User: How does this 92-residue minibinder sit on its target, a DUF669 domain-containing protein from Gemella?

Target: MAIDFSKYDREVDLEGLKEDTQKAIENGGEFEEVPPGTYEVAISELELTMSKSDKPMVKIWYTILSGDYENNKIFQYQLVDKGQKLAIIKPLLEKLSDGEIEVSFESFAQYANLIDEIKEFAEENSLEYSLEYGENKKGFKTYKILEVFEG

Starting design: GEEDYEEDYEVLMELANEFNFIMSLFAQNSDDDDEEESTLAEIAKIIKKKYSKFDEAIKIMDKYEEKLEKEDFSKEELKKLAEEFKKDLENI

Modelled complex:
């Protein structure tokens, strides 16, 4: 679906595209879809960005370090345009620095710098994580940091 | 991935993220029961098909986020609100 393309109809999209798009994930792509499970990961992307609807959004990409899905990525996005949403992601962000960086919100500029600081900390200390990557009853992905390691 | 591919993925993730937040707001007001959970499950299926109507779907989600944040609701009111939410999404 939605994903293609000069010939938008074929796969698309459609049955196929999302299959197309999503196809790549499951059936036809170069990458296999990562199933729910617990993975050893490192952060490959962490930043505050803007969503398609122009809302502030935390972007987190994890790279799997070992096992059948080594080098595959797990993606997490969290909108932070409201205080309750900021509260939802706070414990996870704090775990990404192994609790060494307290996450507070004073302004979006300050918050963006804080997220960059967490990424730098994780990289400087070669942090790795045990990530529980799951799915709720409605079919949406869930993310929980179980442990933090120095690699 | 291709940029169109990544863009569609981000759209789906944003919709899912807003819906999960709305679900957490429903849960704050009661233990889940089968009726509310069933309606929310139907809504989840609708959302997964609405990425081509992203702007409209996001406006509807923002509407129900505000309603749920401003008031306390009884079980009957939550059930009615979930049906209204479903109906709004179906109509776009």
């Amino acid at each position: 679906m939605a994903i293609d393309f000069s010939k938008y109809d074929r796969e698309v999209d459609l049955e196929g595209l999302k299959e197309d798009t999503q196809k790549a994930i499951e059936n036809g792509g170069e990458f296999e879809e990562v199933p729910p499970g617990t993975y050893e990961v490192a952060i490959s992307e962490l930043e505050l960005t803007m969503s398609k609807s122009d809302k502030p959004m935390v972007k987190i990409w994890y790279t799997i370090l070992s096992g059948d899905y080594e080098n595959n990525k797990i993606f997490q996005y969290q909108l932070v345009d409201k205080g309750q949403k900021l509260a939802i992601i706070k414990p996870l962000l704090e775990k990404l620095s192994d609790g060494e960086i307290e996450v507070s919100f004073e302004s979006f500029a300050q918050y963006a710098n804080l997220i960059d600081e967490i990424k730098e900390f994780a990289e400087e200390n070669s942090l790795e994580y045990s990530l529980e990557y799951g799915e709720n009853k409605k079919g949406f992905k869930t993310y929980k940091i179980l442990e933090v390691f120095e690699g | 991935g291709e940029e169109d591919y990544e863009e569609d993925y981000e759209v789906l993730m944003e919709l899912a993220n807003e819906f999960n937040f709305i679900m957490s707001l429903f849960a704050q007001n009661s233990d889940d029961d089968d009726e509310e959970e069933s309606t929310l499950a139907e809504i989840a299926k609708i959302i997964k098909k609405k990425y081509s109507k992203f702007d409209e779907a996001i406006k509807i989600m923002d509407k129900y986020e505000e309603k749920l944040e401003k008031e306390d609701f009884s079980k009957e009111e939550l059930k009615k609100l979930a049906e209204e939410f479903k109906k709004d999404l179906e109509n776009i």

Advisor: All structures and outcomes here are computed, with no experiment to confirm them. The binder's first helix supplies most of the interface. Its Tyr9 and Met13 lie against target Tyr77, its Glu14 and Asn17 hydrogen-bond to target side chains and backbone, and its Phe21 rests on a target helix. The second helix meets target Lys138 and Phe140, while acidic residues on the third pair with target Lys55, Lys82 and Lys85.

User: What happens to binding if we give the binder Tyr51→Phe, Glu65→Arg and Glu66→Lys?

Advisor: Predicted binding gets far weaker, and the variant cannot be placed reliably. Binder Glu65 forms salt bridges with target Lys82 and Lys85, so arginine plausibly turns attraction into repulsion. Binder Tyr51, in a loop, only grazes target Lys18, and Glu66 has no steady partner, though neither replacement can be cleared of blame.

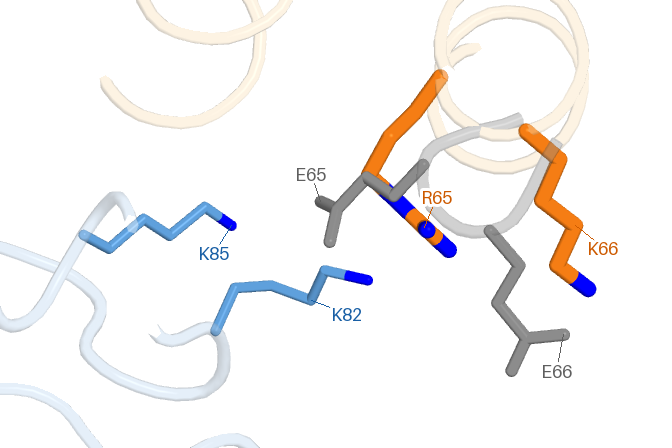
Glu65→Arg and Glu66→Lys with target Lys82 and Lys85, showing old side chains in gray, new ones in orange and target residues in blue. The close-ups each come from a single predicted structure, whose polar contacts are dashed; the description keeps to bonds found in a majority of the models.

User: Does the variant with Glu14→Ile, Asn17→Thr and Tyr51→Pro outperform the starting design?

Advisor: No, they are predicted to perform alike, so the start stays. Binder Ile14 gives up hydrogen bonds to target Ser51, Lys52 and Ser53, keeps Leu79 and gains Met57. Binder Thr17 retains a hydrogen bond only to the backbone of target Tyr77, and Pro51 makes no steady contact. The binder shifts, and new hydrophobic contact may offset the lost polar bonds.

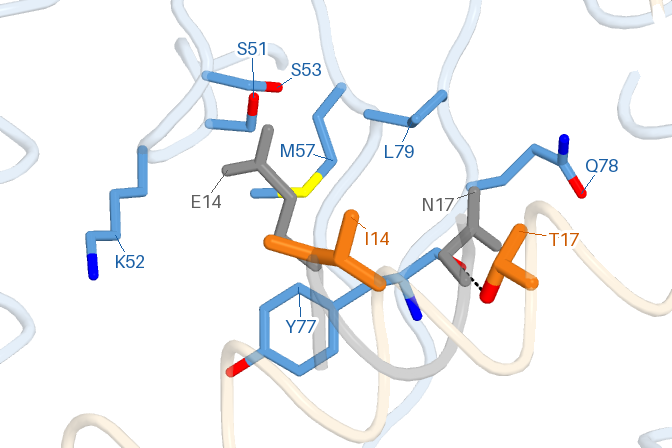
Glu14→Ile and Asn17→Thr with target Ser51, Ser53, Met57, Tyr77 and Leu79.

User: What would you expect from Glu18→Asp and Leu40→Val?

Advisor: Expect weaker binding, likely, with no dependable placement. Binder Glu18 bridges target Lys55 and Lys85 and touches Leu79, and the shorter aspartate may not span those distances. Binder Leu40, on the second helix, only brushes target Lys138, but its share is unresolved.

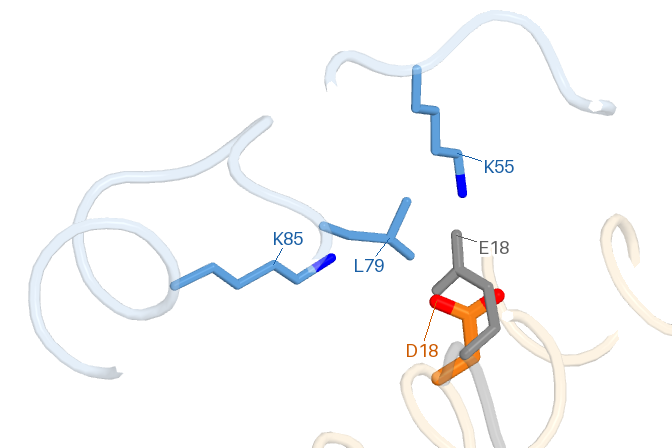
Glu18→Asp with target Lys55, Leu79 and Lys85.

User: What happens with Glu7→Leu, Glu37→Leu and Ala41→Lys?

Advisor: Modelled binding gets much weaker, and no clear arrangement emerges. Binder Glu7 pairs with target Lys52, and binder Glu37 with target Lys138. Leucines cannot make those salt bridges, and replacing binder Ala41 with lysine would put a positive charge beside that same Lys138.

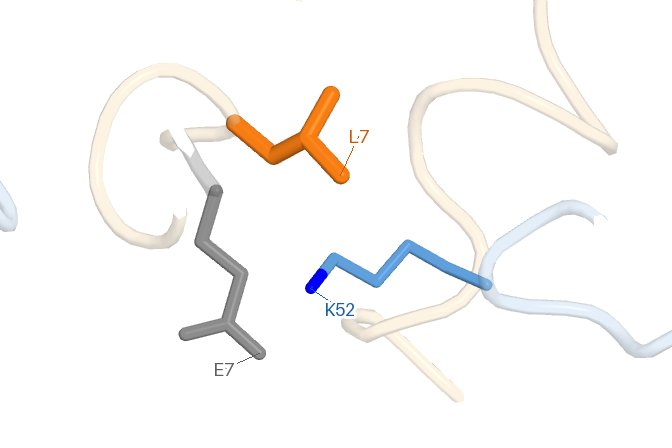
Glu7→Leu with target Lys52, the variant overlaid on the earlier design's pose.

User: Does Phe21→Glu alone beat the starting design?

Advisor: No, it is predicted to underperform badly, with no trustworthy pose. The binder's ring lies against target Gln84, Lys85 and Ile88. Although a lysine is nearby, this patch seems to need a broad packing surface more than an opposite charge.

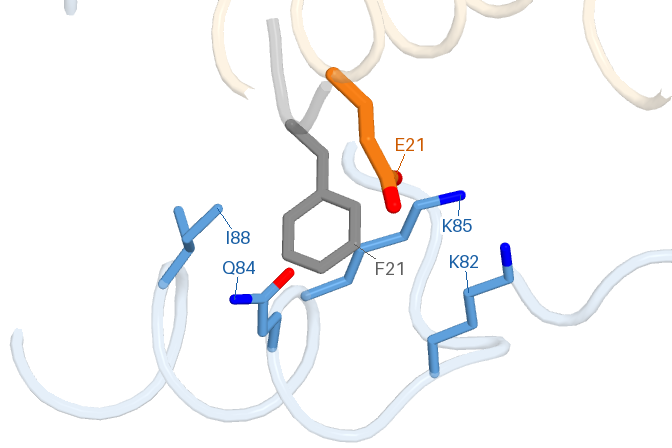
Phe21→Glu with target Lys82, Gln84, Lys85 and Ile88.

User: What should I expect from Asp8→Ile and Asn17→Thr?

Advisor: Expect roughly unchanged binding, so neither is kept. Binder position 8 goes from skimming target Thr21 to resting against Ile25. Binder Thr17 loses the asparagine's hydrogen bonds but still touches target Leu79. Gains elsewhere, including a hydrogen bond from binder Tyr51 to target Gln22, may compensate.

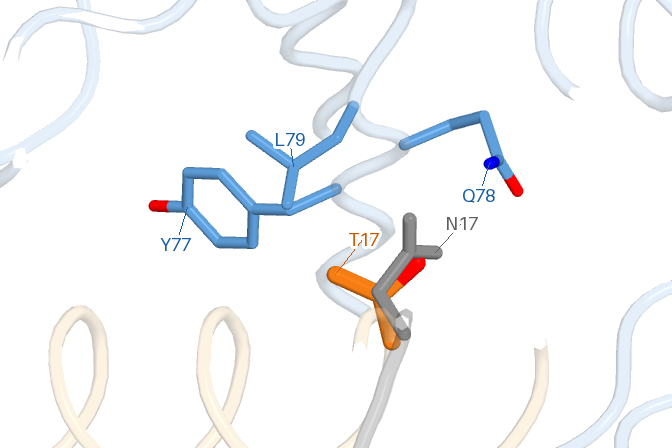
Asn17→Thr with target Tyr77, Gln78 and Leu79.

User: What happens if we go with Lys48→Leu?

Advisor: Predicted binding improves, making this the best design so far. Binder Lys48, on the second helix, leans on target Phe140, whereas leucine has no steady target contact and the pose changes. The contacts don't explain the gain. Leu48 is carried forward.

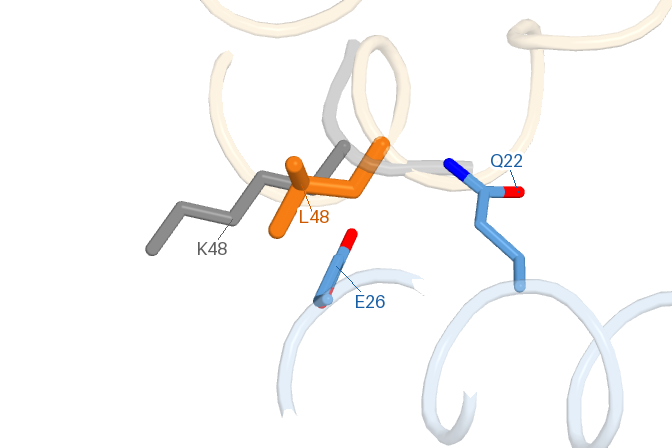
Lys48→Leu with target Gln22 and Glu26, the old binder overlaid on the new pose.

User: Does adding Glu10→Asp and Glu65→Lys outperform that design?

Advisor: No, it falls far behind in the predictions and finds no settled position. Binder Glu10 pairs with target Lys59 and touches Tyr77, which aspartate may struggle to reach. Binder Lys65 would face target Lys82 and Lys85. Both positive replacements at 65 thus accompany large losses, consistent with repulsion, although neither comes alone.

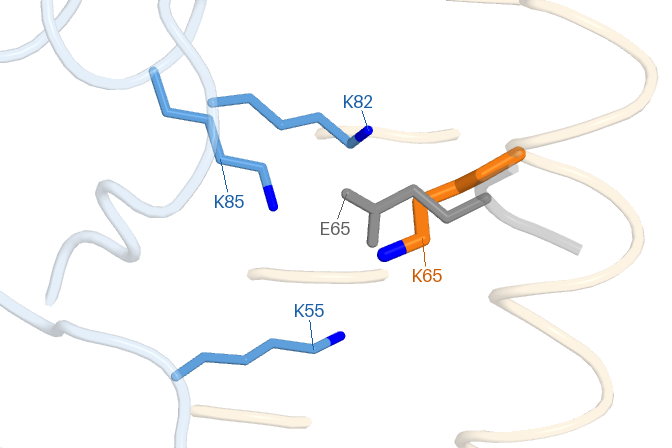
Glu65→Lys with target Lys55, Lys82 and Lys85.

User: What would you expect from Tyr9→Trp, Asn17→Gln and Asn20→Phe?

Advisor: Expect far weaker binding, with the placement uncertain. Binder Tyr9 meets target Phe75 and Tyr77, binder Asn17 bonds to the target backbone at Tyr77 and Leu79, and binder Asn20 touches target Phe140. All three replacements add bulk to the first helix, so crowding is a reasonable guess.

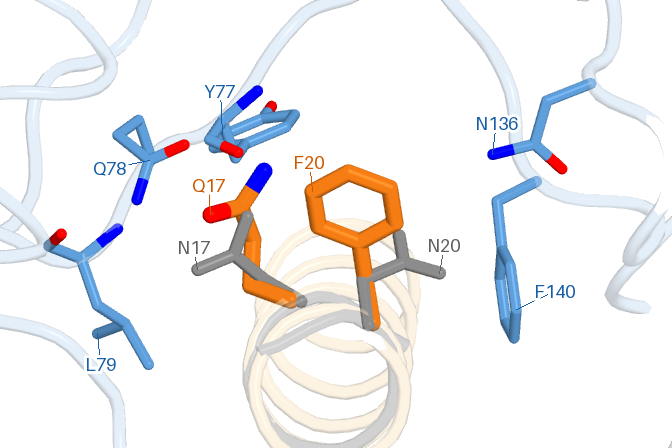
Asn17→Gln and Asn20→Phe with target Tyr77, Leu79, Asn136 and Phe140, the variant overlaid on the earlier pose.

User: What does Ile47→Tyr do to binding?

Advisor: It weakens in the prediction. Neither side chain at this second-helix position steadily touches the target. However, the binder moves, and its Glu65 loses a salt bridge and its Glu69 loses packing, both with target Lys82. The cost may therefore be indirect.

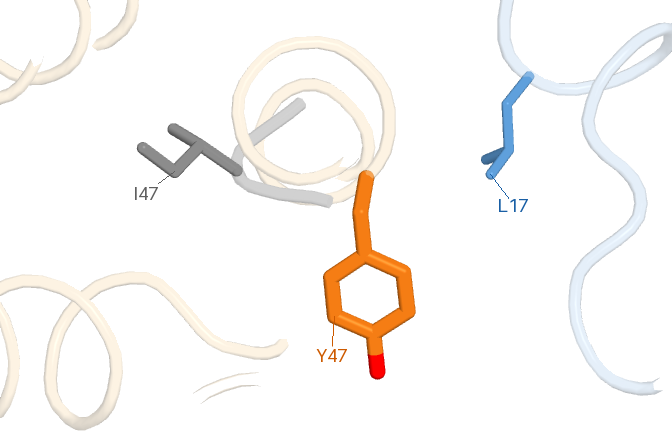
Ile47→Tyr with target Leu17, the old binder overlaid on the new pose.

User: Does Val11→Leu outperform the best design so far?

Advisor: No, their computed binding is alike, and valine stays. Despite a shift in pose, either binder side chain sits against target Lys52, so the extra carbon apparently adds little.

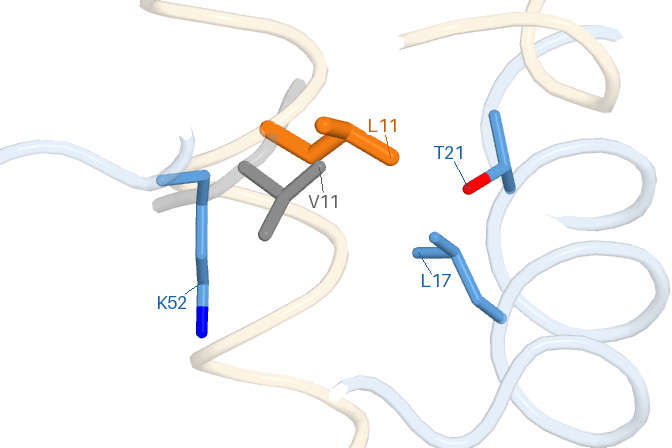
Val11→Leu with target Leu17, Thr21 and Lys52.

User: What would you expect if Phe21→Asp were applied?

Advisor: Expect much weaker binding, with no convincing fit. Like glutamate, aspartate removes the ring covering target Gln84, Lys85 and Ile88. Burying a carboxylate against a partly nonpolar surface is costly, which could account for both results.

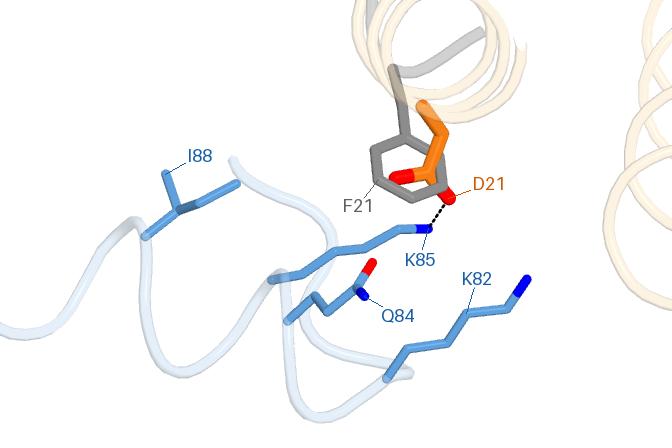
Phe21→Asp with target Lys82, Gln84, Lys85 and Ile88.

User: What happens with Lys49→Ile?

Advisor: Predicted binding gets weaker. The pose changes, but neither residue holds a target contact, leaving the loss unexplained. Swapping lysine for a hydrophobic residue helps at neighboring binder position 48, so that is no general rule for the second helix.

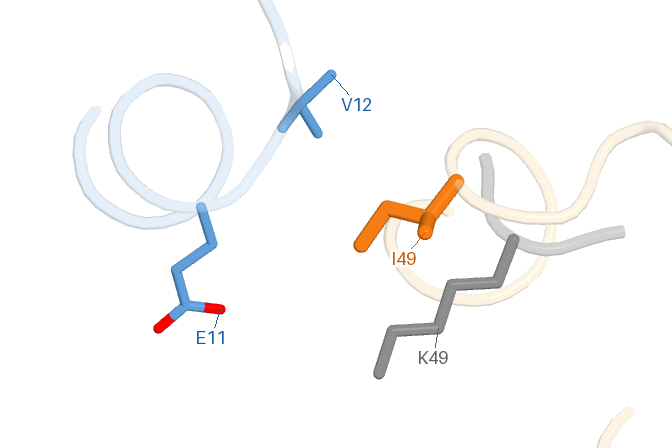
Lys49→Ile with target Glu11 and Val12, the old binder overlaid on the new pose.

User: Does the variant with Val11→Tyr and Glu18→Gln beat the best design so far?

Advisor: Yes, it is predicted to outperform it, and both replacements are kept. Binder Tyr11 still lies along target Lys52. Binder Gln18 trades salt bridges to target Lys55 and Lys85 for a hydrogen bond to Lys55, while staying against Leu79. Being neutral, it may relieve repulsion from target Asp81. Binder Glu10 also gains a salt bridge to target Lys52, while binder Tyr9 leaves target Tyr77. Neither replacement can take sole credit.

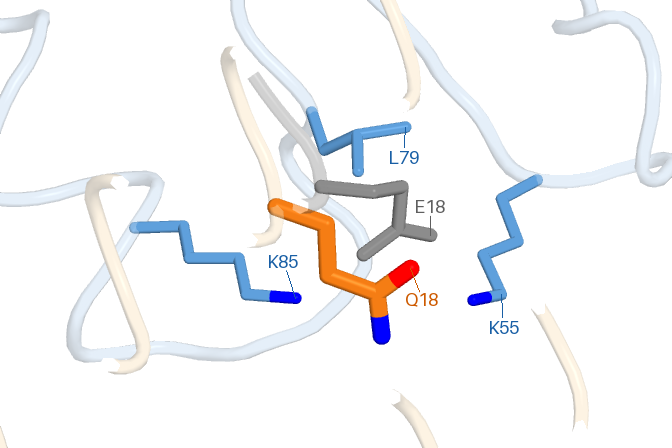
Glu18→Gln with target Lys55, Leu79 and Lys85.

User: What should I expect on adding Glu6→Phe, Phe21→Tyr and Met23→Ser?

Advisor: Expect stronger binding, probably, and all three carry forward. Binder Glu6 touches only target Trp61, whereas phenylalanine also reaches Phe75 and Tyr77, a natural match for that aromatic patch. Binder Tyr21 preserves the ring's contacts and adds a hydrogen bond to target Gln84. Binder Ser23 largely lets go of target Lys138. The pose shifts too, and the contributions can't be separated.

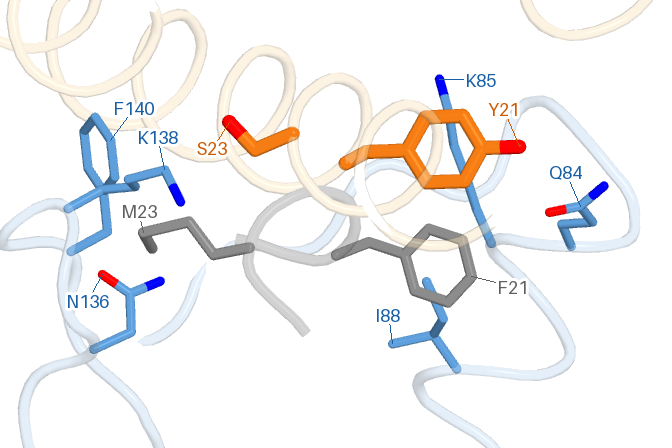
Phe21→Tyr and Met23→Ser with target Gln84, Lys85, Ile88 and Lys138.

User: What happens if we go with Glu2→Lys, Tyr51→His and Glu56→Arg?

Advisor: Modelled binding gets weaker. In the best design so far, binder Tyr51 nestles against target Leu17 and Lys18 and hydrogen-bonds to the latter's backbone. Histidine keeps none of this, and as the binder shifts, its Phe6 loses target Tyr77. Binder Lys2 only grazes target Gly29 and Arg56 has no steady partner, though their charge reversals could matter.

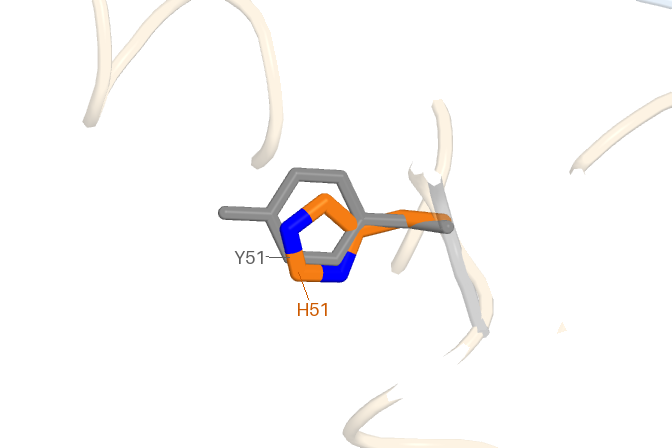
Tyr51→His, the old binder overlaid on the new pose, with no target residue near enough to draw.

User: Does Glu3→Tyr with Glu14→Val outperform the best design so far?

Advisor: No, it is predicted to underperform by a wide margin. Binder position 3 has no steady contact either way. Binder Val14 touches target Met57 and Leu79 but forfeits the hydrogen bonds to Ser51, Lys52 and Ser53. The binder moves, pulling its Phe6 off target Trp61 and Tyr77. The earlier Ile14 variant loses those hydrogen bonds without a net penalty, so the side chain's shape or the surrounding replacements probably matter.

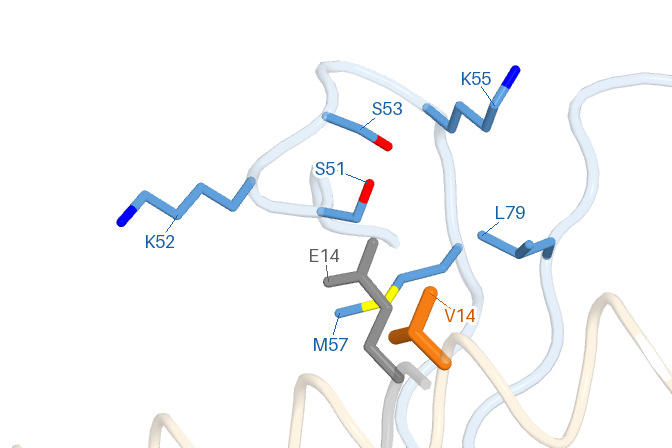
Glu14→Val with target Ser51, Lys52, Ser53, Met57 and Leu79.

User: What would you expect from Glu2→Asp, Phe6→Glu and Glu14→Arg?

Advisor: Expect far weaker binding, with no reliable docking. Binder Glu2 has no steady contact to lose, but Glu6 takes the ring away from the target's aromatic patch. Binder Arg14 would put a long, positive side chain where glutamate accepts hydrogen bonds, beside target Lys52. Either change could be costly.

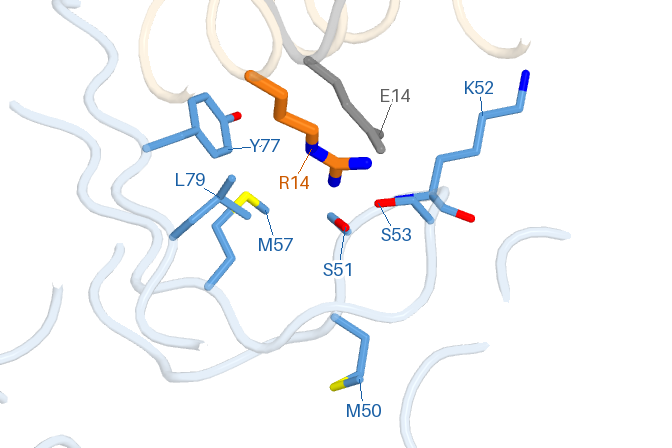
Glu14→Arg with target Ser51, Lys52, Ser53, Met57 and Leu79.

User: Which design comes out best, and what does this target want?

Advisor: The best carries Glu6→Phe, Val11→Tyr, Glu18→Gln, Phe21→Tyr, Met23→Ser and Lys48→Leu. It is predicted to bind far better than the start, with a confidently modelled interface.

Final design: GEEDYFEDYEYLMELANQFNYISSLFAQNSDDDDEEESTLAEIAKIILKKYSKFDEAIKIMDKYEEKLEKEDFSKEELKKLAEEFKKDLENI

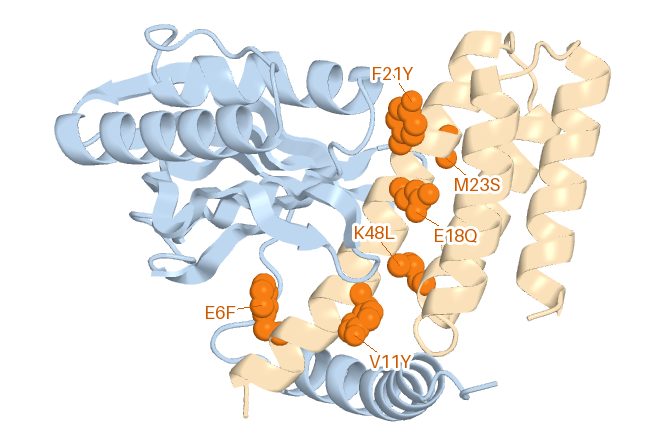
The final complex, with the target pale blue, the binder pale orange and side chains that differ from the start as orange spheres.

The predictions favor a first helix with aromatic residues on either side of a polar middle. The clearest case is binder position 21, where phenylalanine or tyrosine covers target Gln84, Lys85 and Ile88. Binder Phe6 against target Trp61, Phe75 and Tyr77 also looks favorable, as do binder Tyr11 and Gln18, though these come from combined replacements. In the middle, binder Glu14 and Asn17 supply hydrogen bonds, with Thr17 tolerated and Ile14 tolerated in one combination.

Beyond that helix, they favor binder Leu48, for unclear reasons, Tyr51 in the final pose, and acidic residues at 62, 65 and 69 facing target Lys55, Lys82 and Lys85.

They argue against an acid at binder position 21, and against Tyr47 or Ile49 even though these lack steady contacts. With less certainty about individual blame, they also disfavor positive charge at 65, valine or arginine at 14, aspartate at 18, and enlarging 9, 17 and 20 together.